The target was the ribosome-associated translation inhibitor RaiA, from Gemmatimonadota.

Target sequence: MDVPPEIAFRGLEPTDALKSRILEGIDDLEEVHSRMVSCRVVVEDTTPGRTSGKVFRVRVDVGIPGNSLVVDWKPETDDDVVDADQAIRNAFSVARRRLRKAGEKTRAGL

Starting binder sequence: DEVVFRVHPDPELRRRAIRAGEEYVRSGELSPEEAYDLVERGVERLADEQVRRASSPFERLEARVQARRILRALRRALRALQ

In silico complex, binder last:
Amino acid sequence: MDVPPEIAFRGLEPTDALKSRILEGIDDLEEVHSRMVSCRVVVEDTTPGRTSGKVFRVRVDVGIPGNSLVVDWKPETDDDVVDADQAIRNAFSVARRRLRKAGEKTRAGL
Amino acid sequence: DEVVFRVHPDPELRRRAIRAGEEYVRSGELSPEEAYDLVERGVERLADEQVRRASSPFERLEARVQARRILRALRRALRALQ
Repeated sequence: MDVPPEIAFRGLEPTDALKSRILEGIDDLEEVHSRMVSCRVVVEDTTPGRTSGKVFRVRVDVGIPGNSLVVDWKPETDDDVVDADQAIRNAFSVARRRLRKAGEKTRAGL
Repeated sequence: DEVVFRVHPDPELRRRAIRAGEEYVRSGELSPEEAYDLVERGVERLADEQVRRASSPFERLEARVQARRILRALRRALRALQ
């Protein structure tokens, strides 16, 4: 990947633990898809004012030749609310699955 | 607002590693695989030094990830010479 990956935090403190989790996720994606050209990750605290506990959204934008892939992870219900570390892991799990599937379609001529 | 980090690249180190590998292959001195192995040892030695100097677990991880990215780029460059 020729462009430096970019990590953004909105509404929360960037800790070394969260930065490390994101960097590990990016490195894992590069292992899955050797032709990845760009990656931007945004972690956002979107907690509504009346919610007890933090609500996180994680966006992973991946550039690949001829296309892009966007994962916009957020909890589907109040029961799915998780901390930032887990939200990051969930977003990268989705991104990894989609990136692998995109590579398979390219080989099949789709 | 937001706080943005760019994961630290060292584009000069990457260029030097690739150039060194390519020169070994173009001169006929080494095969692509031999050139990769030689440059890899140098890149890993520098990464080990960066890890030793690191003040945090994130900086140690960043040094290792940088080395892997350089070696992926080197392998692509040497394959292109074949």

All structures here were modeled, and every effect on binding is a prediction that no experiment has checked.

## Design 1: F5Y and R68L

Binder F5, on the first strand, made a backbone hydrogen bond with target I7 and lay against target F9, P14 and K19. Binder R68, on the third helix, formed a salt bridge with target D27. Changing them to tyrosine and leucine was predicted to be very harmful, and the starting design remained the baseline.

The complex could not be modeled with confidence. A hydroxyl may have been unwelcome in largely nonpolar surroundings, and leucine could not pair with an acid, but the two effects could not be separated.

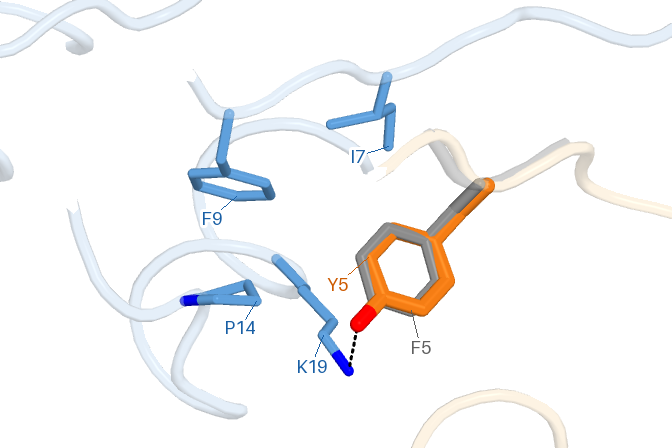
F5Y is shown with target I7, F9, P14 and K19, with the old side chain in gray, the new one in orange and target residues in blue. These views use one predicted model apiece and draw its polar contacts as dashes; the text counts only contacts that most of the models share.

## Design 2: F58W

On the binder's third helix, F58 rested against D16, K19, S20 and L23 of the target helix. With tryptophan in its place, the design underperformed the baseline in silico.

No reliable binding arrangement emerged. Since this was the only edit, the larger ring may simply have fitted poorly between the helices.

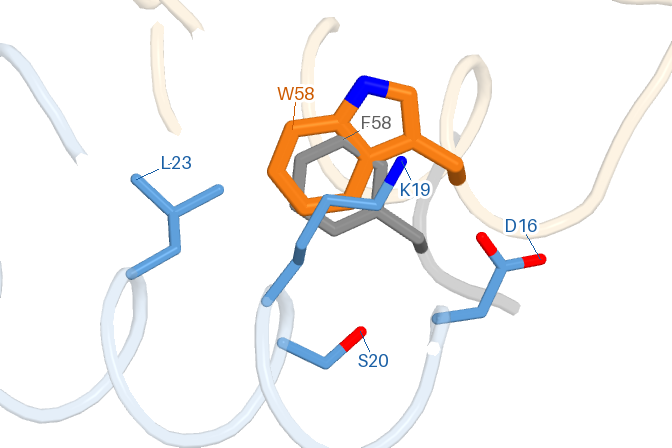
F58W is shown with target D16, K19, S20 and L23.

## Design 3: L61E

Binder L61, a turn further along, touched target S20, L23 and E24. Glutamate here was expected to hurt binding badly.

The model gave no dependable placement for the binder. A negative charge beside target E24 and the nonpolar L23 would plausibly have been both repelled and costly to bury.

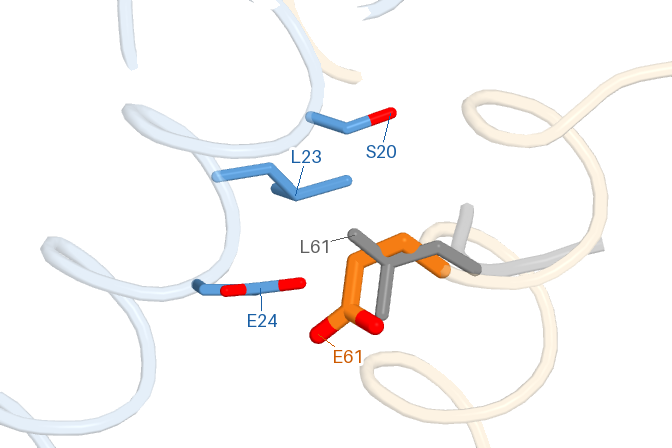
L61E is shown with target S20, L23 and E24.

## Design 4: L61F

Phenylalanine replaced the same binder leucine, which sat against target S20, L23 and E24. This design scored below the baseline.

Its position on the target was uncertain. The side chain was still hydrophobic, so the likelier problem was the size and rigidity of the ring.

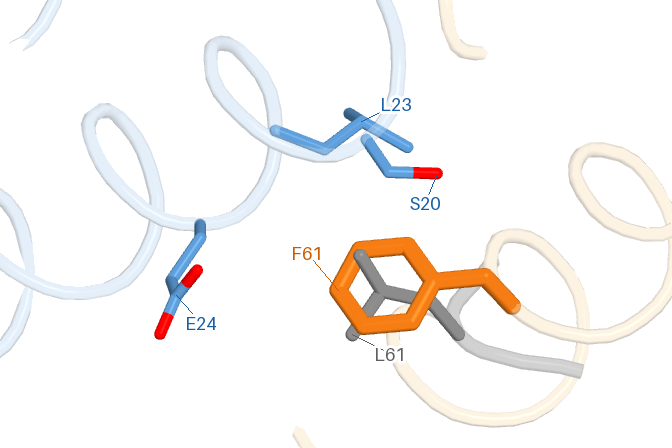
L61F is shown beside target S20, L23 and E24.

## Design 5: L61T

Next, binder L61, with its contacts to target S20, L23 and E24, became threonine. The edit was predicted to be helpful, and this design became the baseline.

T61 kept those neighbors and added a hydrogen bond to target S20, although binder R72 lost its salt bridge with target E31. Taken with the glutamate and phenylalanine results, this suggested a site suited to a small, neutral side chain that could also pair with the serine.

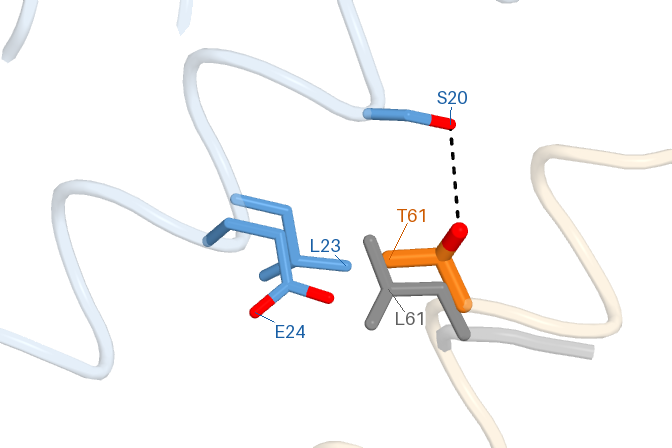
L61T is shown among target S20, L23 and E24.

## Design 6: V7A and Q66N

Binder V7, in the loop after the strand, made a backbone hydrogen bond with target P5 and touched target P5 and L23. Binder Q66, on the third helix, had no persistent contact with the target. With alanine and asparagine at these positions, the design outperformed the baseline in silico and replaced it, carrying both edits forward alongside L61T.

A7 preserved the valine's contacts, N66 stayed clear of the target, and binder P11 now reached target D2. The smaller alanine may have let the loop settle closer, but neither edit could be credited alone.

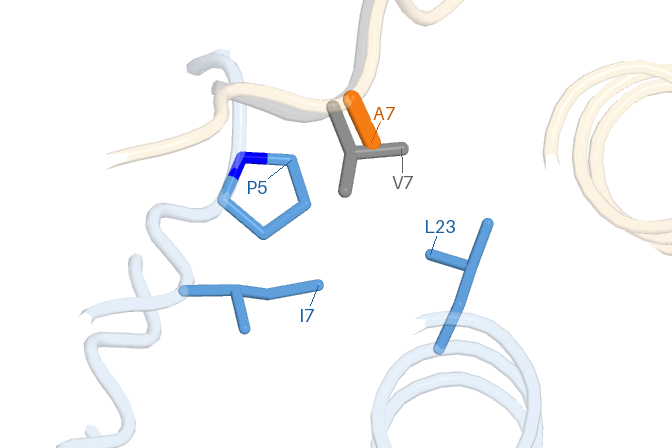
V7A is shown with target P5, I7 and L23.

## Design 7: V3E and F58W

Binder V3 joined the strand pairing through a backbone hydrogen bond with target F9, while binder F58 now touched target K19 and L23. Glutamate at 3 and tryptophan at 58 together scored far below the baseline.

E3 kept the backbone bond, and W58 spread to target I7, D16 and S20 as well. Binder R72 gained a salt bridge with target E30, but binder P11 left target D2 and binder E62 left target L23. The ring may have displaced other packing, and glutamate generally favors strands less than valine does.

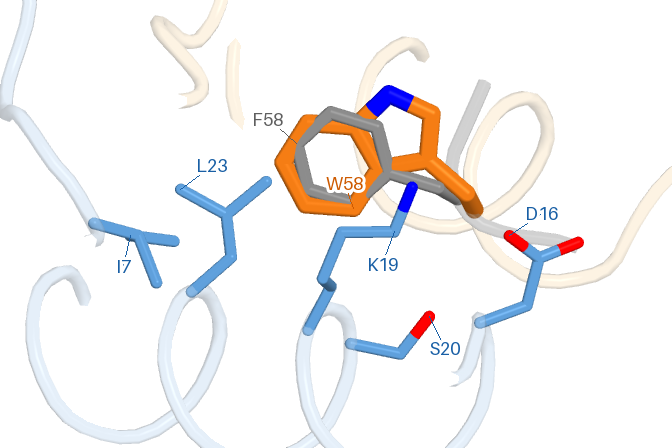
F58W is shown with target I7, D16, K19, S20 and L23.

## Design 8: R41E and F58W

Binder R41, on the second helix, made no lasting target contact, and binder F58 lay against target K19 and L23. Reversing the charge at 41 while introducing tryptophan at 58 was predicted to be strongly harmful.

E41 stayed off the interface and W58 added target I7. Binder P11, E62 and R72 lost their packing against target D2, L23 and E31, respectively. The ring may have shifted the binder, though an indirect effect of the charge reversal remained possible.

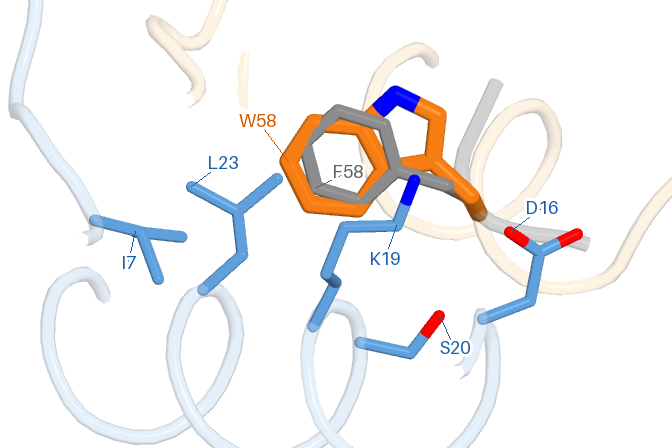
F58W is shown amid target I7, D16, K19, S20 and L23.

## Design 9: H8P

Binder H8 sat in the loop after the strand, without a consistent target partner. Proline there was expected to hurt considerably.

P8 reached target L23, while binder P11 lost touch with target D2. Proline restricts the backbone and lacks an amide hydrogen, so it may have bent the loop away from the shape that fitted the target.

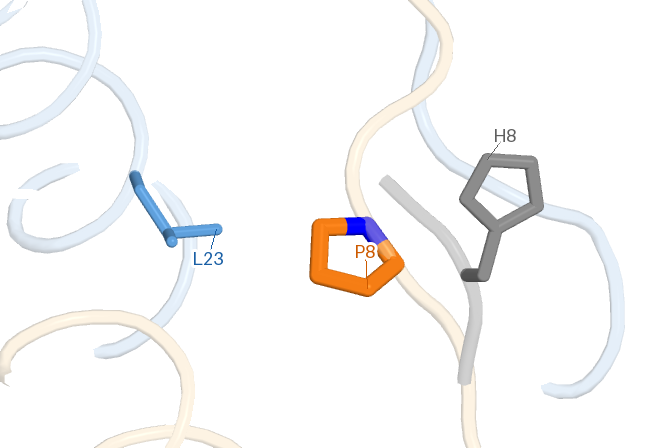
H8P is shown with target L23.

## Design 10: D1G and F58W

Binder D1, at the chain's start, only grazed target F9, R10 and G11, and binder F58 contacted target K19 and L23. The design with glycine and tryptophan at these sites underperformed in silico.

G1 remained just as peripheral. W58 added target I7 and S20, and binder R72 paired with target E30, but binder E62 again came away from target L23. The tryptophan was the likelier cause, having already been unfavorable by itself in the starting design.

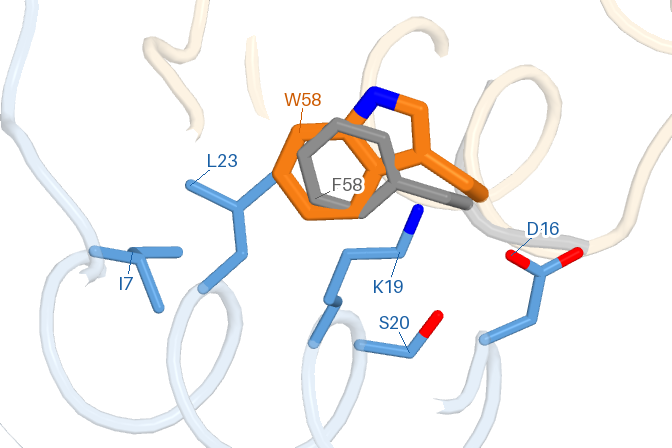
F58W is shown against target I7, D16, K19, S20 and L23.

## Design 11: F58W and E59A

Binder F58 leaned on target K19 and L23, whereas its neighbor E59 did not regularly meet the target. Replacing them with tryptophan and alanine gave a design that scored well below the baseline.

W58 extended to target I7, A59 formed no stable contact, and binder E62 lost target L23. Trimming the adjacent side chain apparently did not make room for the ring.

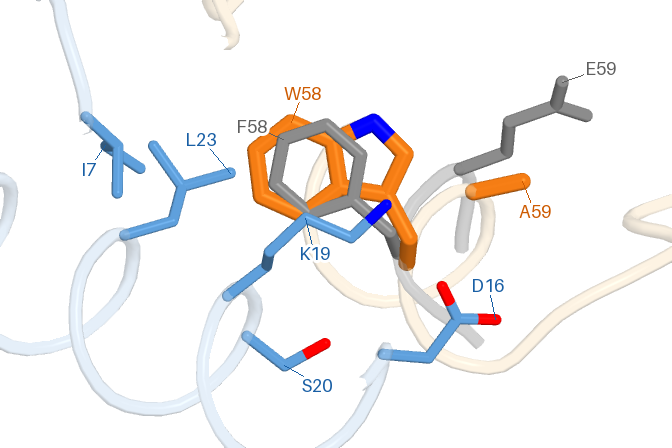
F58W and E59A are shown with target I7, D16, K19, S20 and L23.

## Design 12: E40K and F58W

Binder E40, on the second helix, lay outside the interface, and binder F58 touched target K19 and L23. Lysine at 40 with tryptophan at 58 was predicted to be very harmful.

K40 found no regular partner. W58 reached target I7 and binder R72 paired with target E30, while binder P11 and E62 lost target D2 and L23, respectively. The E62 contact had vanished in every W58 design built on this baseline, which pointed to crowding by the ring.

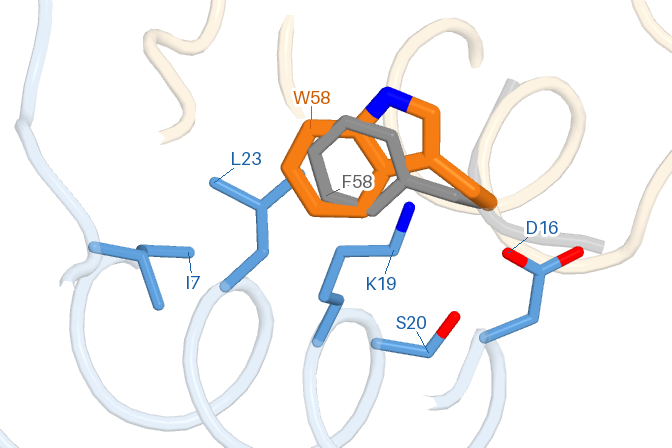
F58W is shown near target I7, D16, K19, S20 and L23.

## Design 13: E62Y and R76Q

On the binder's third helix, E62 rested on target L23 and R76 just brushed target S34. Tyrosine and glutamine in their places were expected to hurt substantially.

Y62 hardly reached target L23, and Q76 made no sustained contact. Binder F5 traded target P14 for I7, binder R6 lost its packing on target E6, binder P11 left target D2, and binder R72 paired with target E30. Such scattered changes suggested a shift of the whole binder, perhaps caused by the bulky tyrosine, though neither edit was tested alone.

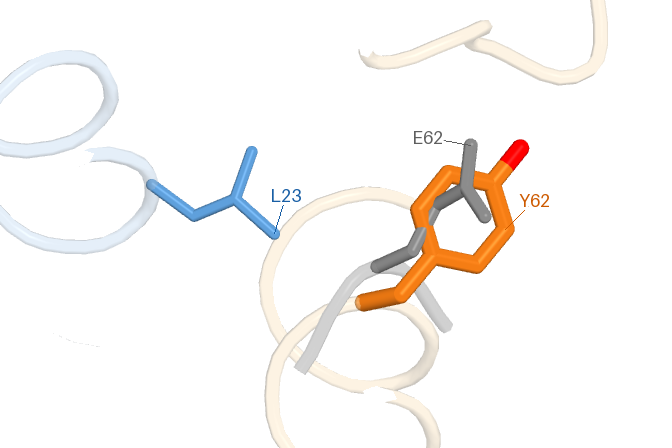
E62Y is shown with target L23.

## Design 14: V3T and P11L

Binder V3 was hydrogen bonded through its backbone to target F9, and binder P11, on the first helix, touched target D2. With threonine and leucine, respectively, the design scored below the baseline.

Both interactions survived, and T3 also met target P14, so the contacts did not explain the result. Losing the proline may have loosened the start of the helix.

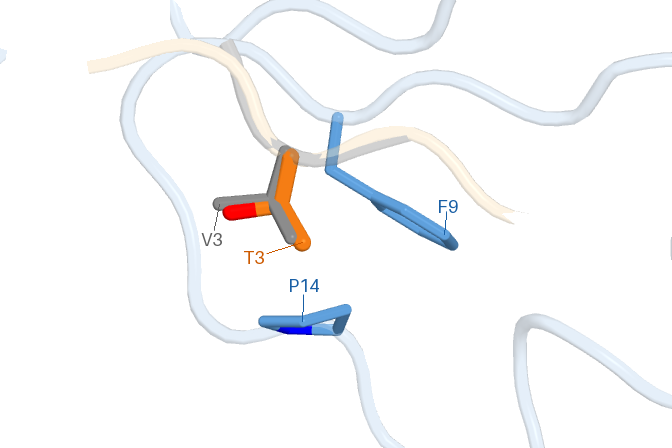
V3T is shown with target F9 and P14.

## Design 15: V4A

Binder V4, within the strand, lay against target E6. Shortening it to alanine was predicted to be harmful.

A4 touched target A8 instead, and binder F5 exchanged target P14 for I7. Valine's branched side chain favors an extended backbone, so alanine may have weakened the strand that positioned F5.

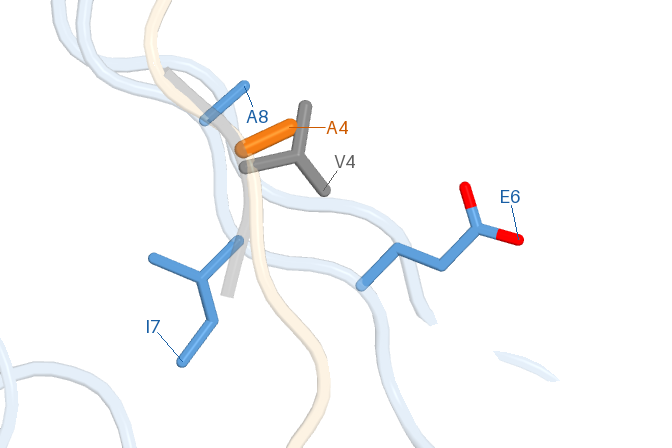
V4A is shown with target E6, I7 and A8.

## Design 16: A7L and V65A

Binder A7 made a backbone hydrogen bond with target P5 and touched target P5 and L23. Binder V65, on the third helix, met target L23 and D27. The design with leucine at 7 and alanine at 65 greatly underperformed in silico.

The binder could not be placed reliably. Leucine may have crowded a site that had accepted valine and alanine, or A65 may have left a gap over target L23.

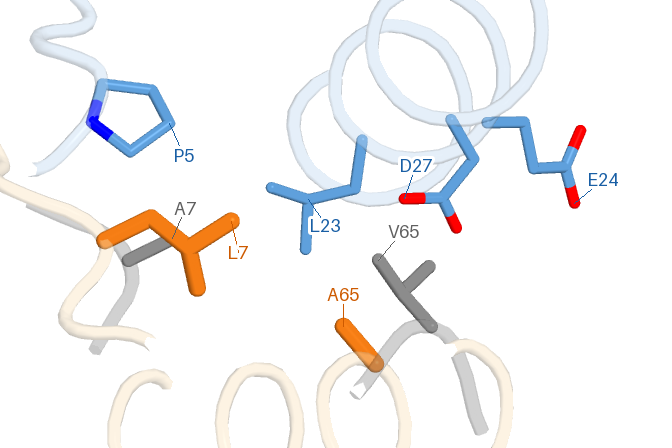
A7L and V65A are shown with target P5, L23, E24 and D27.

## The final design

The best overall was design 6, carrying V7A, L61T and Q66N. It scored far above the starting design, with a confidently modeled interface.

Final binder sequence: DEVVFRAHPDPELRRRAIRAGEEYVRSGELSPEEAYDLVERGVERLADEQVRRASSPFERTEARVNARRILRALRRALRALQ

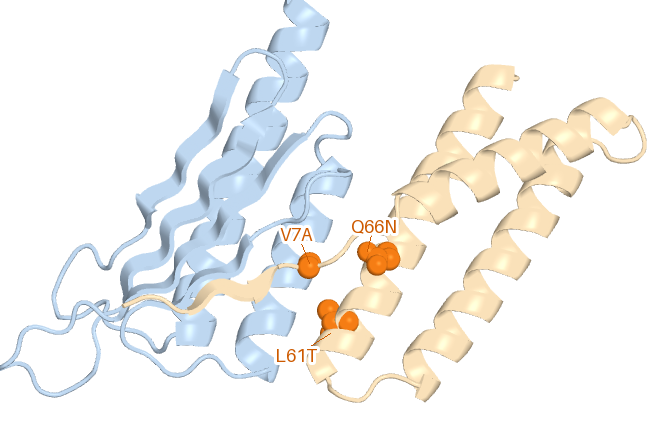
The final complex is shown with the target in pale blue, the binder in pale orange and the side chains that differ from the start as orange spheres.

## What the target wanted

The predictions favored a binder that paired with the target's strand and fitted closely against its helix. The backbones of binder V3, F5 and A7 bonded to target F9, I7 and P5, respectively. Valine was preferred to alanine at binder position 4, F5 covered target F9, P14 and K19, and the best design had a small residue at 7.

Around target L23, the predictions favored modest bulk, supplied by binder F58, T61, E62 and V65. Position 61 did best with a small, neutral side chain able to hydrogen bond to target S20.

Complementary charges framed these contacts, although no edit tested them in isolation. Binder E2 paired with target R10 and R40, binder R6 with target E6, and binder R14 with target D2. Binder R68, R69 and R72 met the acidic patch of target E24, D27 and E30.

The predictions argued against tryptophan at binder position 58, glutamate or phenylalanine at 61, and proline at 8. Larger rings repeatedly gained contacts without improving predicted binding, so this target appeared to reward fit over size.